Nanobody design against a TetR family transcriptional regulator from Bacteroidota

Target sequence: MKDEYFKKGRVRQKQETREKILSSTQELMNSGEKFTLEDVAEKAGVSRATIYRYYSNIDILSAEAGIDINTKSPKTIYENLQGLEIKDKLLGVQEYYNNLALDNENAFRNYLSIVLTSDAKYNKRGARRSKTLKMVLEEANLTKSEITNLQNLFTVLMGIEPLIVTKDVCGLNNEQSKKLLKWGMELLLKGISIDKSE

Starting nanobody: QVQLQESGGGLVQPGGSLRLSCAASGSTSGILFMGWYRQVPGKERELVATISDSGFTSFADSARGRFTISRGNAKNTVYLQMNNLKPEDTAVYYCWSFHVGIEAYSTWGQGTQVTVSS

Predicted structure:
Amino acid sequence: MKDEYFKKGRVRQKQETREKILSSTQELMNSGEKFTLEDVAEKAGVSRATIYRYYSNIDILSAEAGIDINTKSPKTIYENLQGLEIKDKLLGVQEYYNNLALDNENAFRNYLSIVLTSDAKYNKRGARRSKTLKMVLEEANLTKSEITNLQNLFTVLMGIEPLIVTKDVCGLNNEQSKKLLKWGMELLLKGISIDKSE
Amino acid sequence: QVQLQESGGGLVQPGGSLRLSCAASGSTSGILFMGWYRQVPGKERELVATISDSGFTSFADSARGRFTISRGNAKNTVYLQMNNLKPEDTAVYYCWSFHVGIEAYSTWGQGTQVTVSS
Repeated sequence: MKDEYFKKGRVRQKQETREKILSSTQELMNSGEKFTLEDVAEKAGVSRATIYRYYSNIDILSAEAGIDINTKSPKTIYENLQGLEIKDKLLGVQEYYNNLALDNENAFRNYLSIVLTSDAKYNKRGARRSKTLKMVLEEANLTKSEITNLQNLFTVLMGIEPLIVTKDVCGLNNEQSKKLLKWGMELLLKGISIDKSE
Repeated sequence: QVQLQESGGGLVQPGGSLRLSCAASGSTSGILFMGWYRQVPGKERELVATISDSGFTSFADSARGRFTISRGNAKNTVYLQMNNLKPEDTAVYYCWSFHVGIEAYSTWGQGTQVTVSS
């Protein structure tokens, strides 16, 4: 009980601190002036040791902040899809993240190039896609294992990573790439039973 | 802005059929779904059927097996074929479109009355 409460408090505090760091970075980016991790720490009201615990360099932080300013929360995305059938909600989630990635393609490509060549802890990304998918999949009569598997599988069909493959490797343009990934999602949805929980 | 124009409503006897159509005009790029909702007086609008821009269809339980949804030759027109109509299907039927981009939003038609009575 006490250990669970302590862990829950740490998770919330970590999220709040990260949000302050990202928000302060976005404000500094809007000013147009060059800035350092130390400038962000000062603006966010966190120590120098704290900022380095979250971000190893300003390029990673700036890339993440740039993506964050244009990205809706999973809750907002989920709420905007209410009223649709579950399978249509999943297609809506894909449409959102593929449009987001294409509308901000340079920022997403820059972010990906930085994180892939940086500390391994930054390679774990896609939490917003994963969380948004989980919120929809939890409406269905599915086991936790099935939700996890589908969550992971559908994440492969949305965002900058598959769009890089369809565009750079397969030679498709933006519209062709979206259509292919949507078709792939639809094939998967036809092959599985997703019924609303009773 | 998207404008939706319905047609095809009317009076029909139980067991009969009716075909609704809806044409979307205006800024139609970015429409992910088109479809139909219906509303019985005193109740909330309920989903009937949807079709994606690629032809993927979904149906509410009340419509599955009796209704079909399709696109016309122009992708911005959709049809609802309603067969084996029952008095319970009496409602105002609204064409609906759903856009997903920077913002997600619905656009609604003015509605067309479907009445099923003997």

The site was mostly helical, with the target's Lys72 and Gly83 to Glu85 in loops. The nanobody's CDR1 lay against target Asp88, Leu91 and Glu95, its CDR2 reached Asp88, Lys182 and Glu186, and its CDR3 covered Asn80, Leu81, Leu84 and Tyr96. Numbering is sequential along each chain rather than by an antibody scheme. All structures and all gains, losses and ties here were computed, not measured.

Round 1 changed the nanobody's serine 58 to alanine, and predicted binding was far weaker. This CDR2 serine had hydrogen bonded to target Asp88. Alanine has no hydroxyl to offer, a possible reason the complex could no longer be placed reliably.

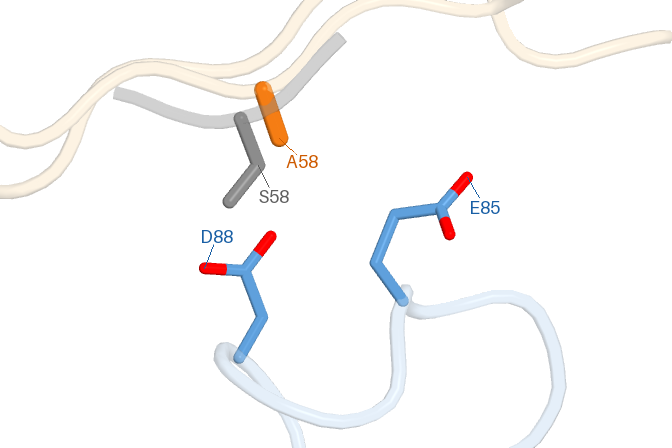
Serine 58 to alanine near Glu85 and Asp88, with the old side chain gray, the new one orange and target residues blue. Dashes in these pictures mark polar contacts in a single prediction; a bond that most other predictions lack is treated as absent in the text.

Round 2 combined aspartate 53 to valine with serine 54 to glycine. The variant greatly underperformed in silico. In CDR2, Asp53 had formed a salt bridge with target Lys182, and Ser54 a hydrogen bond with target Glu186. Neither replacement can make those side-chain bonds, and the binding mode became uncertain.

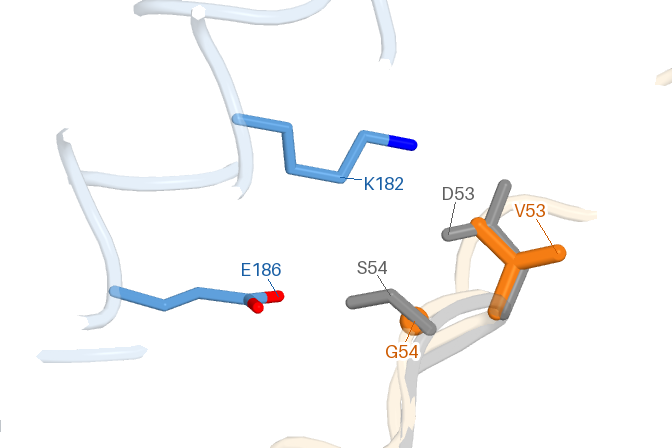
Aspartate 53 to valine and serine 54 to glycine, overlaid on the earlier pose near Lys182 and Glu186.

In round 3, serine 58 to glutamate left predicted affinity about unchanged, and the starting design remained the incumbent. Glutamate lost the hydrogen bond and sat near the like-charged target Glu85, but packed against the target's Glu85, Lys87 and Asp88. That packing, which alanine is too short to match, may have offset the costs.

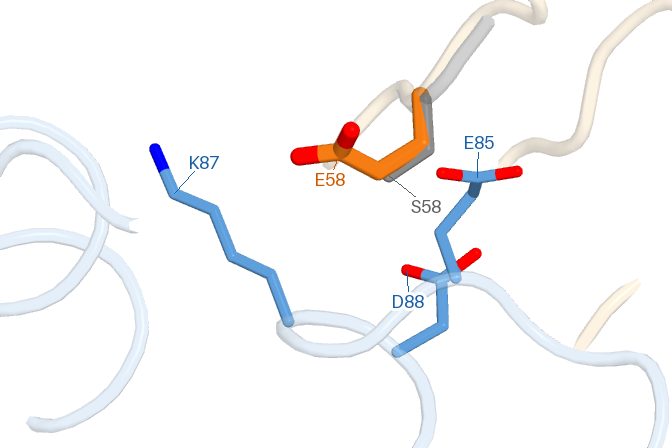
Serine 58 to glutamate beside Glu85, Lys87 and Asp88.

Round 4 brought phenylalanine 33 to aspartate, threonine 50 to isoleucine and tryptophan 96 to tyrosine. By the model, this variant was much less likely to bind, and it had no dependable pose. Phe33 had rested on target Asp88 and Leu91, Thr50 had hydrogen bonded to Asp88, and Trp96 had covered target Leu84. Placing an acid near Asp88 while removing a hydrogen-bond donor was plausibly costly, but the mutations were not separated.

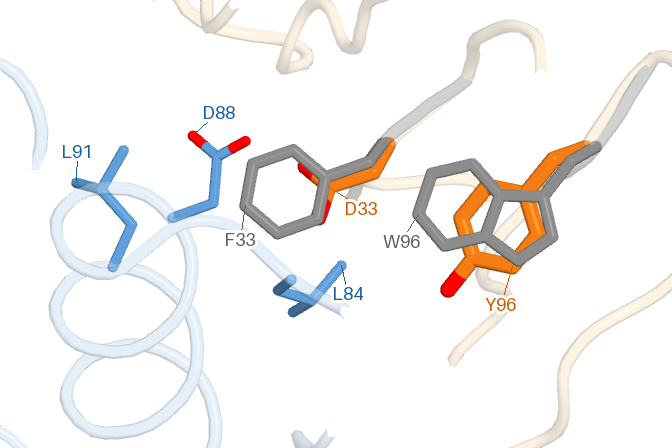
Phenylalanine 33 to aspartate and tryptophan 96 to tyrosine, overlaid on the earlier pose near Leu84, Asp88 and Leu91.

Round 5 altered CDR3 with valine 100 to tyrosine, glycine 101 to threonine and isoleucine 102 to threonine. Predicted affinity increased sharply, and this became the incumbent. Val100 had packed on the target's Glu95 and Tyr96. Tyr100 lay against the target's Ile77, Asn80, Leu81, Gly92 and Tyr96, kept the backbone hydrogen bond to Asn99, and added hydrogen bonds to Asn80 and the Ile77 backbone. A ring tipped with a hydroxyl suits such a partly nonpolar, partly polar patch.

Both threonines only grazed the target, and two hydrogen bonds disappeared: from the nanobody's residue 102 backbone to target Lys72, and from framework Tyr37 to the target's Gly83 backbone. The contacts pointed toward tyrosine, though the gain belonged to the three mutations together.

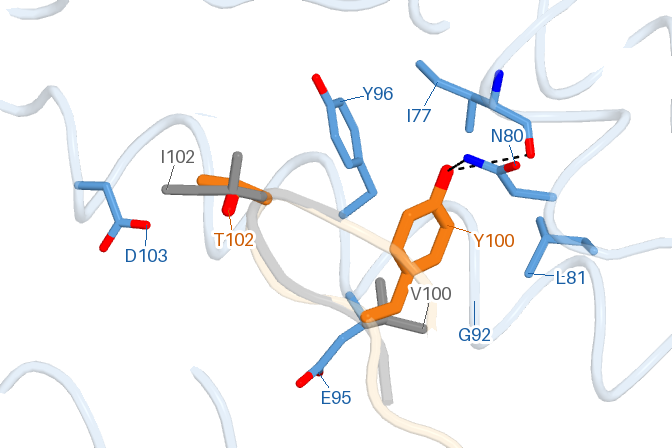
Valine 100 to tyrosine and isoleucine 102 to threonine near Ile77, Asn80, Leu81, Tyr96 and Asp103.

Round 6, phenylalanine 56 to histidine, was expected to reduce affinity greatly. The CDR2 phenylalanine had packed among the target's Lys87, Leu91, Glu186, Leu189 and Lys190. Histidine gave no trustworthy pose, perhaps because its smaller, more polar ring suits the leucines and the charged residues' hydrocarbon stems poorly.

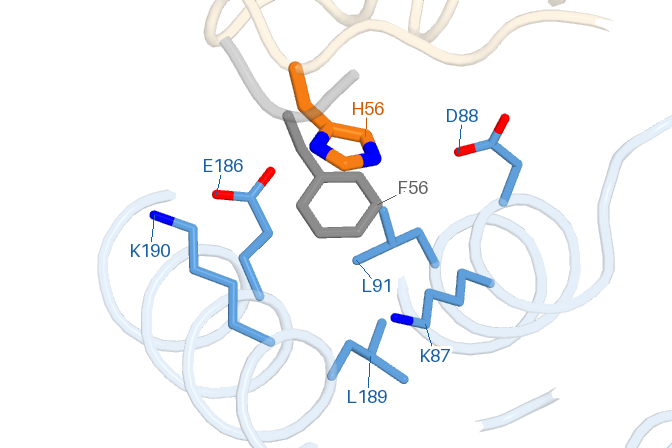
Phenylalanine 56 to histidine among Lys87, Leu91, Glu186, Leu189 and Lys190.

With aspartate 53 to leucine in round 7, predicted binding was much weaker. Asp53 had both packed against and paired with target Lys182. Leucine is of similar size but uncharged, and the pose became unreliable, suggesting that the salt bridge mattered.

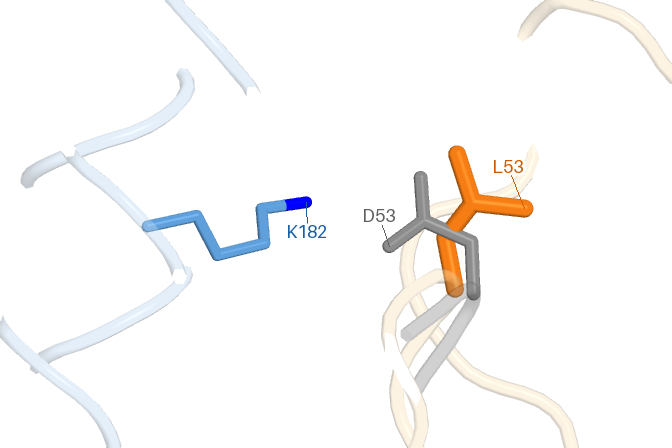
Aspartate 53 to leucine beside Lys182.

Round 8 joined aspartate 53 to valine with two reversions, tyrosine 100 to valine and threonine 101 to glycine. It underperformed the incumbent in silico by a wide margin, with no settled pose. It removed both the charge facing target Lys182 and the ring facing target Ile77 and Asn80; either loss could have contributed.

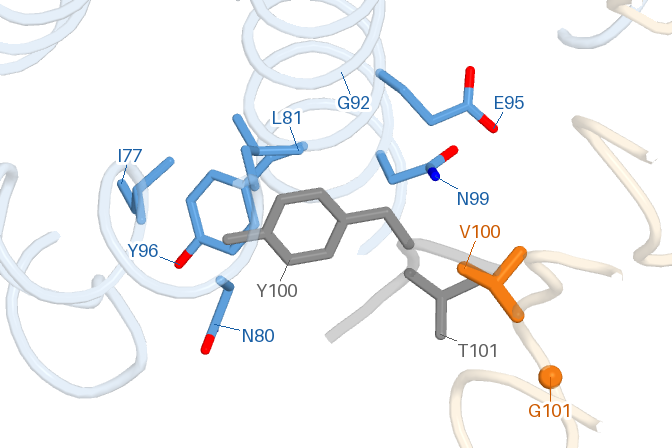
Tyrosine 100 to valine and threonine 101 to glycine, overlaid on the earlier pose near Ile77, Asn80, Tyr96 and Asn99.

Round 9 changed tyrosine 100 to arginine, and predicted affinity decreased steeply. The model could not place this variant with confidence. Arginine is large and can donate hydrogen bonds, but its flexible, charged side chain was probably a poor substitute for a flat ring against target Leu81, Gly92 and Tyr96.

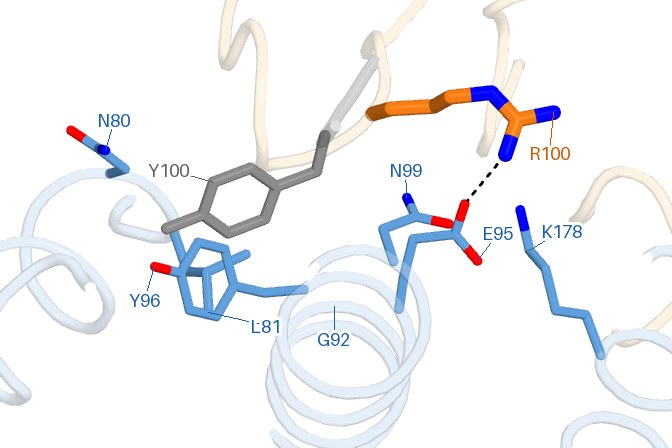
Tyrosine 100 to arginine near Asn80, Leu81, Gly92, Glu95 and Tyr96.

In round 10, tyrosine 100 to alanine and threonine 102 to arginine made binding far less likely, by the model. Thr102 had only brushed the target's Lys72, Tyr96 and Asp103, whereas alanine removed nearly all of a well-packed side chain. That was the likelier cause of the uncertain pose, though arginine's part was unknown.

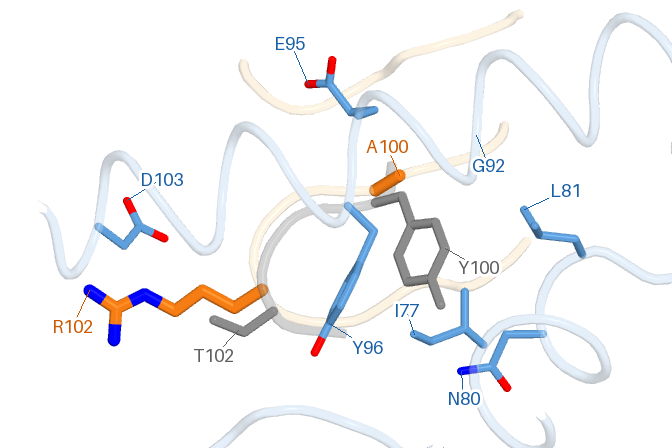
Tyrosine 100 to alanine and threonine 102 to arginine near Ile77, Asn80, Tyr96 and Asp103.

Round 11 paired leucine 32 to methionine with tyrosine 100 to valine. Predicted binding was far weaker, and no convincing complex emerged. Leu32 in CDR1 had touched target Glu95 and Lys182. Methionine stays nonpolar, so losing tyrosine's reach seemed the larger change, although valine had supported a pose in the starting design.

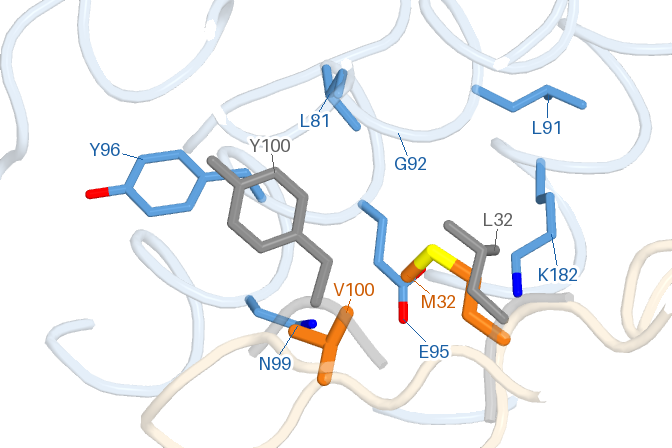
Leucine 32 to methionine and tyrosine 100 to valine, overlaid on the earlier pose near Leu81, Glu95, Tyr96 and Lys182.

Round 12 introduced serine 58 to tyrosine and threonine 102 to arginine, together expected to reduce affinity substantially. Ser58 had sat against target Glu85 while bonding to target Asp88. A rigid ring might fit worse there than flexible glutamate, but without a reliable pose, the arginine was equally suspect.

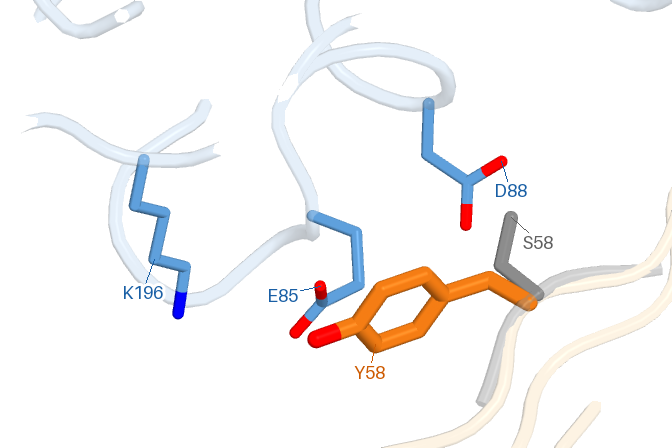
Serine 58 to tyrosine, overlaid on the earlier pose near Glu85, Asp88 and Lys196.

Round 13 made three mutations: glycine 30 to aspartate, phenylalanine 33 to asparagine and tyrosine 100 to leucine. The variant heavily underperformed in silico, and its placement was doubtful. Gly30 had skimmed target Glu95, which an aspartate might repel. The other mutations removed the rings that had met target Leu91 and Leu81, leaving several possible causes.

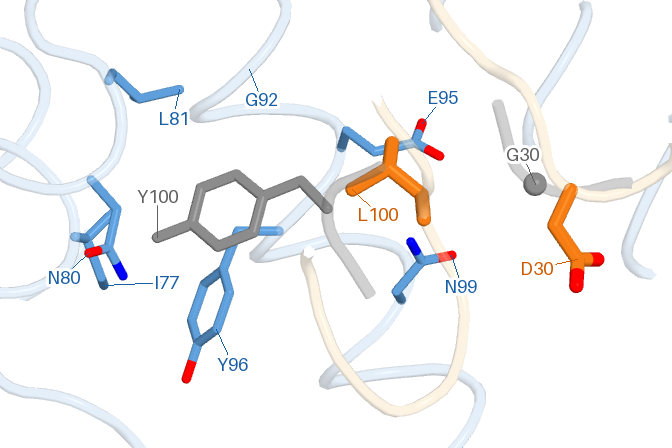
Glycine 30 to aspartate and tyrosine 100 to leucine, overlaid on the earlier pose near Ile77, Leu81, Glu95 and Tyr96.

In round 14, serine 54 to glutamine increased predicted affinity, making a new incumbent. The longer side chain gave up the hydrogen bond to target Glu186, instead packing on target Lys179 and bonding to its backbone. This may have outweighed changes at the nanobody's Asp53, which lost its packing on Lys182 and came near the like-charged Glu186.

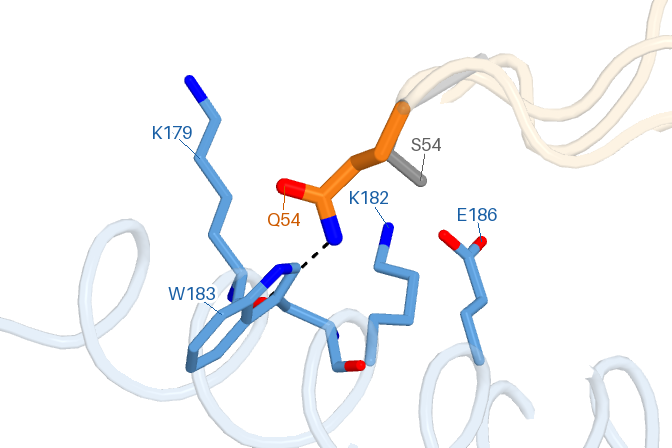
Serine 54 to glutamine near Lys179, Lys182, Trp183 and Glu186.

Round 15 combined serine 52 to threonine with glutamine 54 to serine. It outperformed the incumbent in silico and replaced it. Ser54 left target Lys179 and regained its hydrogen bond to target Glu186, while Thr52 kept the bond Ser52 had made to that glutamate. Since this design differed from the round 5 incumbent only at position 52, threonine accounted for the gain over that design. Its methyl group might steady the hydroxyl, but the contacts did not explain the improvement.

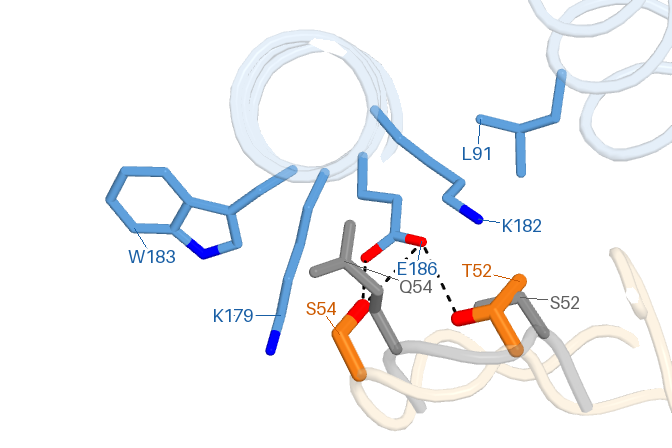
Serine 52 to threonine and glutamine 54 to serine near Leu91, Lys179, Lys182, Trp183 and Glu186.

The best design overall came from round 15: QVQLQESGGGLVQPGGSLRLSCAASGSTSGILFMGWYRQVPGKERELVATITDSGFTSFADSARGRFTISRGNAKNTVYLQMNNLKPEDTAVYYCWSFHYTTEAYSTWGQGTQVTVSS

It carried Thr52, Tyr100, Thr101 and Thr102, and its predicted binding was far stronger than the starting nanobody's. Its confidently modelled interface also included a salt bridge from framework Arg64 to target Glu85.

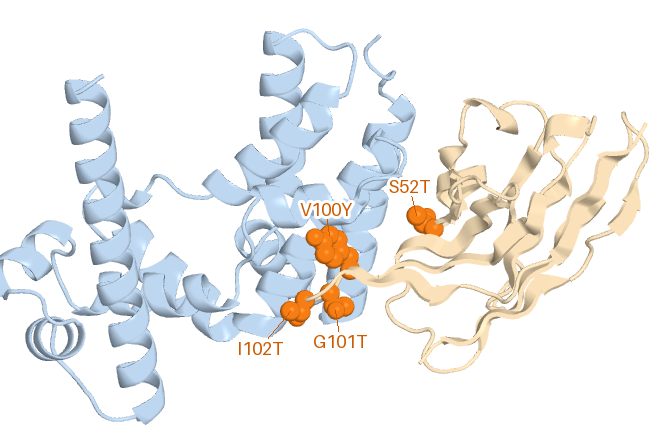
The final complex, with the target pale blue, the nanobody pale orange and side chains differing from the start as orange spheres.

For this target, the predictions favored tyrosine at nanobody position 100, packing and hydrogen bonding around target Ile77, Asn80 and Leu81. In CDR2 they favored phenylalanine at 56 against target Leu91 and Leu189, aspartate at 53 facing Lys182, and hydroxyls at 52 and 54 for Glu186, with threonine preferred at 52 and glutamine an alternative at 54. Position 58 accepted serine or glutamate beside target Asp88. Phe33, Thr50 and Trp96 seemed worth keeping, though they were changed only in combinations. The predictions argued against alanine at 58, histidine at 56, a nonpolar residue at 53 and arginine at 100, and every variant that replaced Tyr100 fared much worse.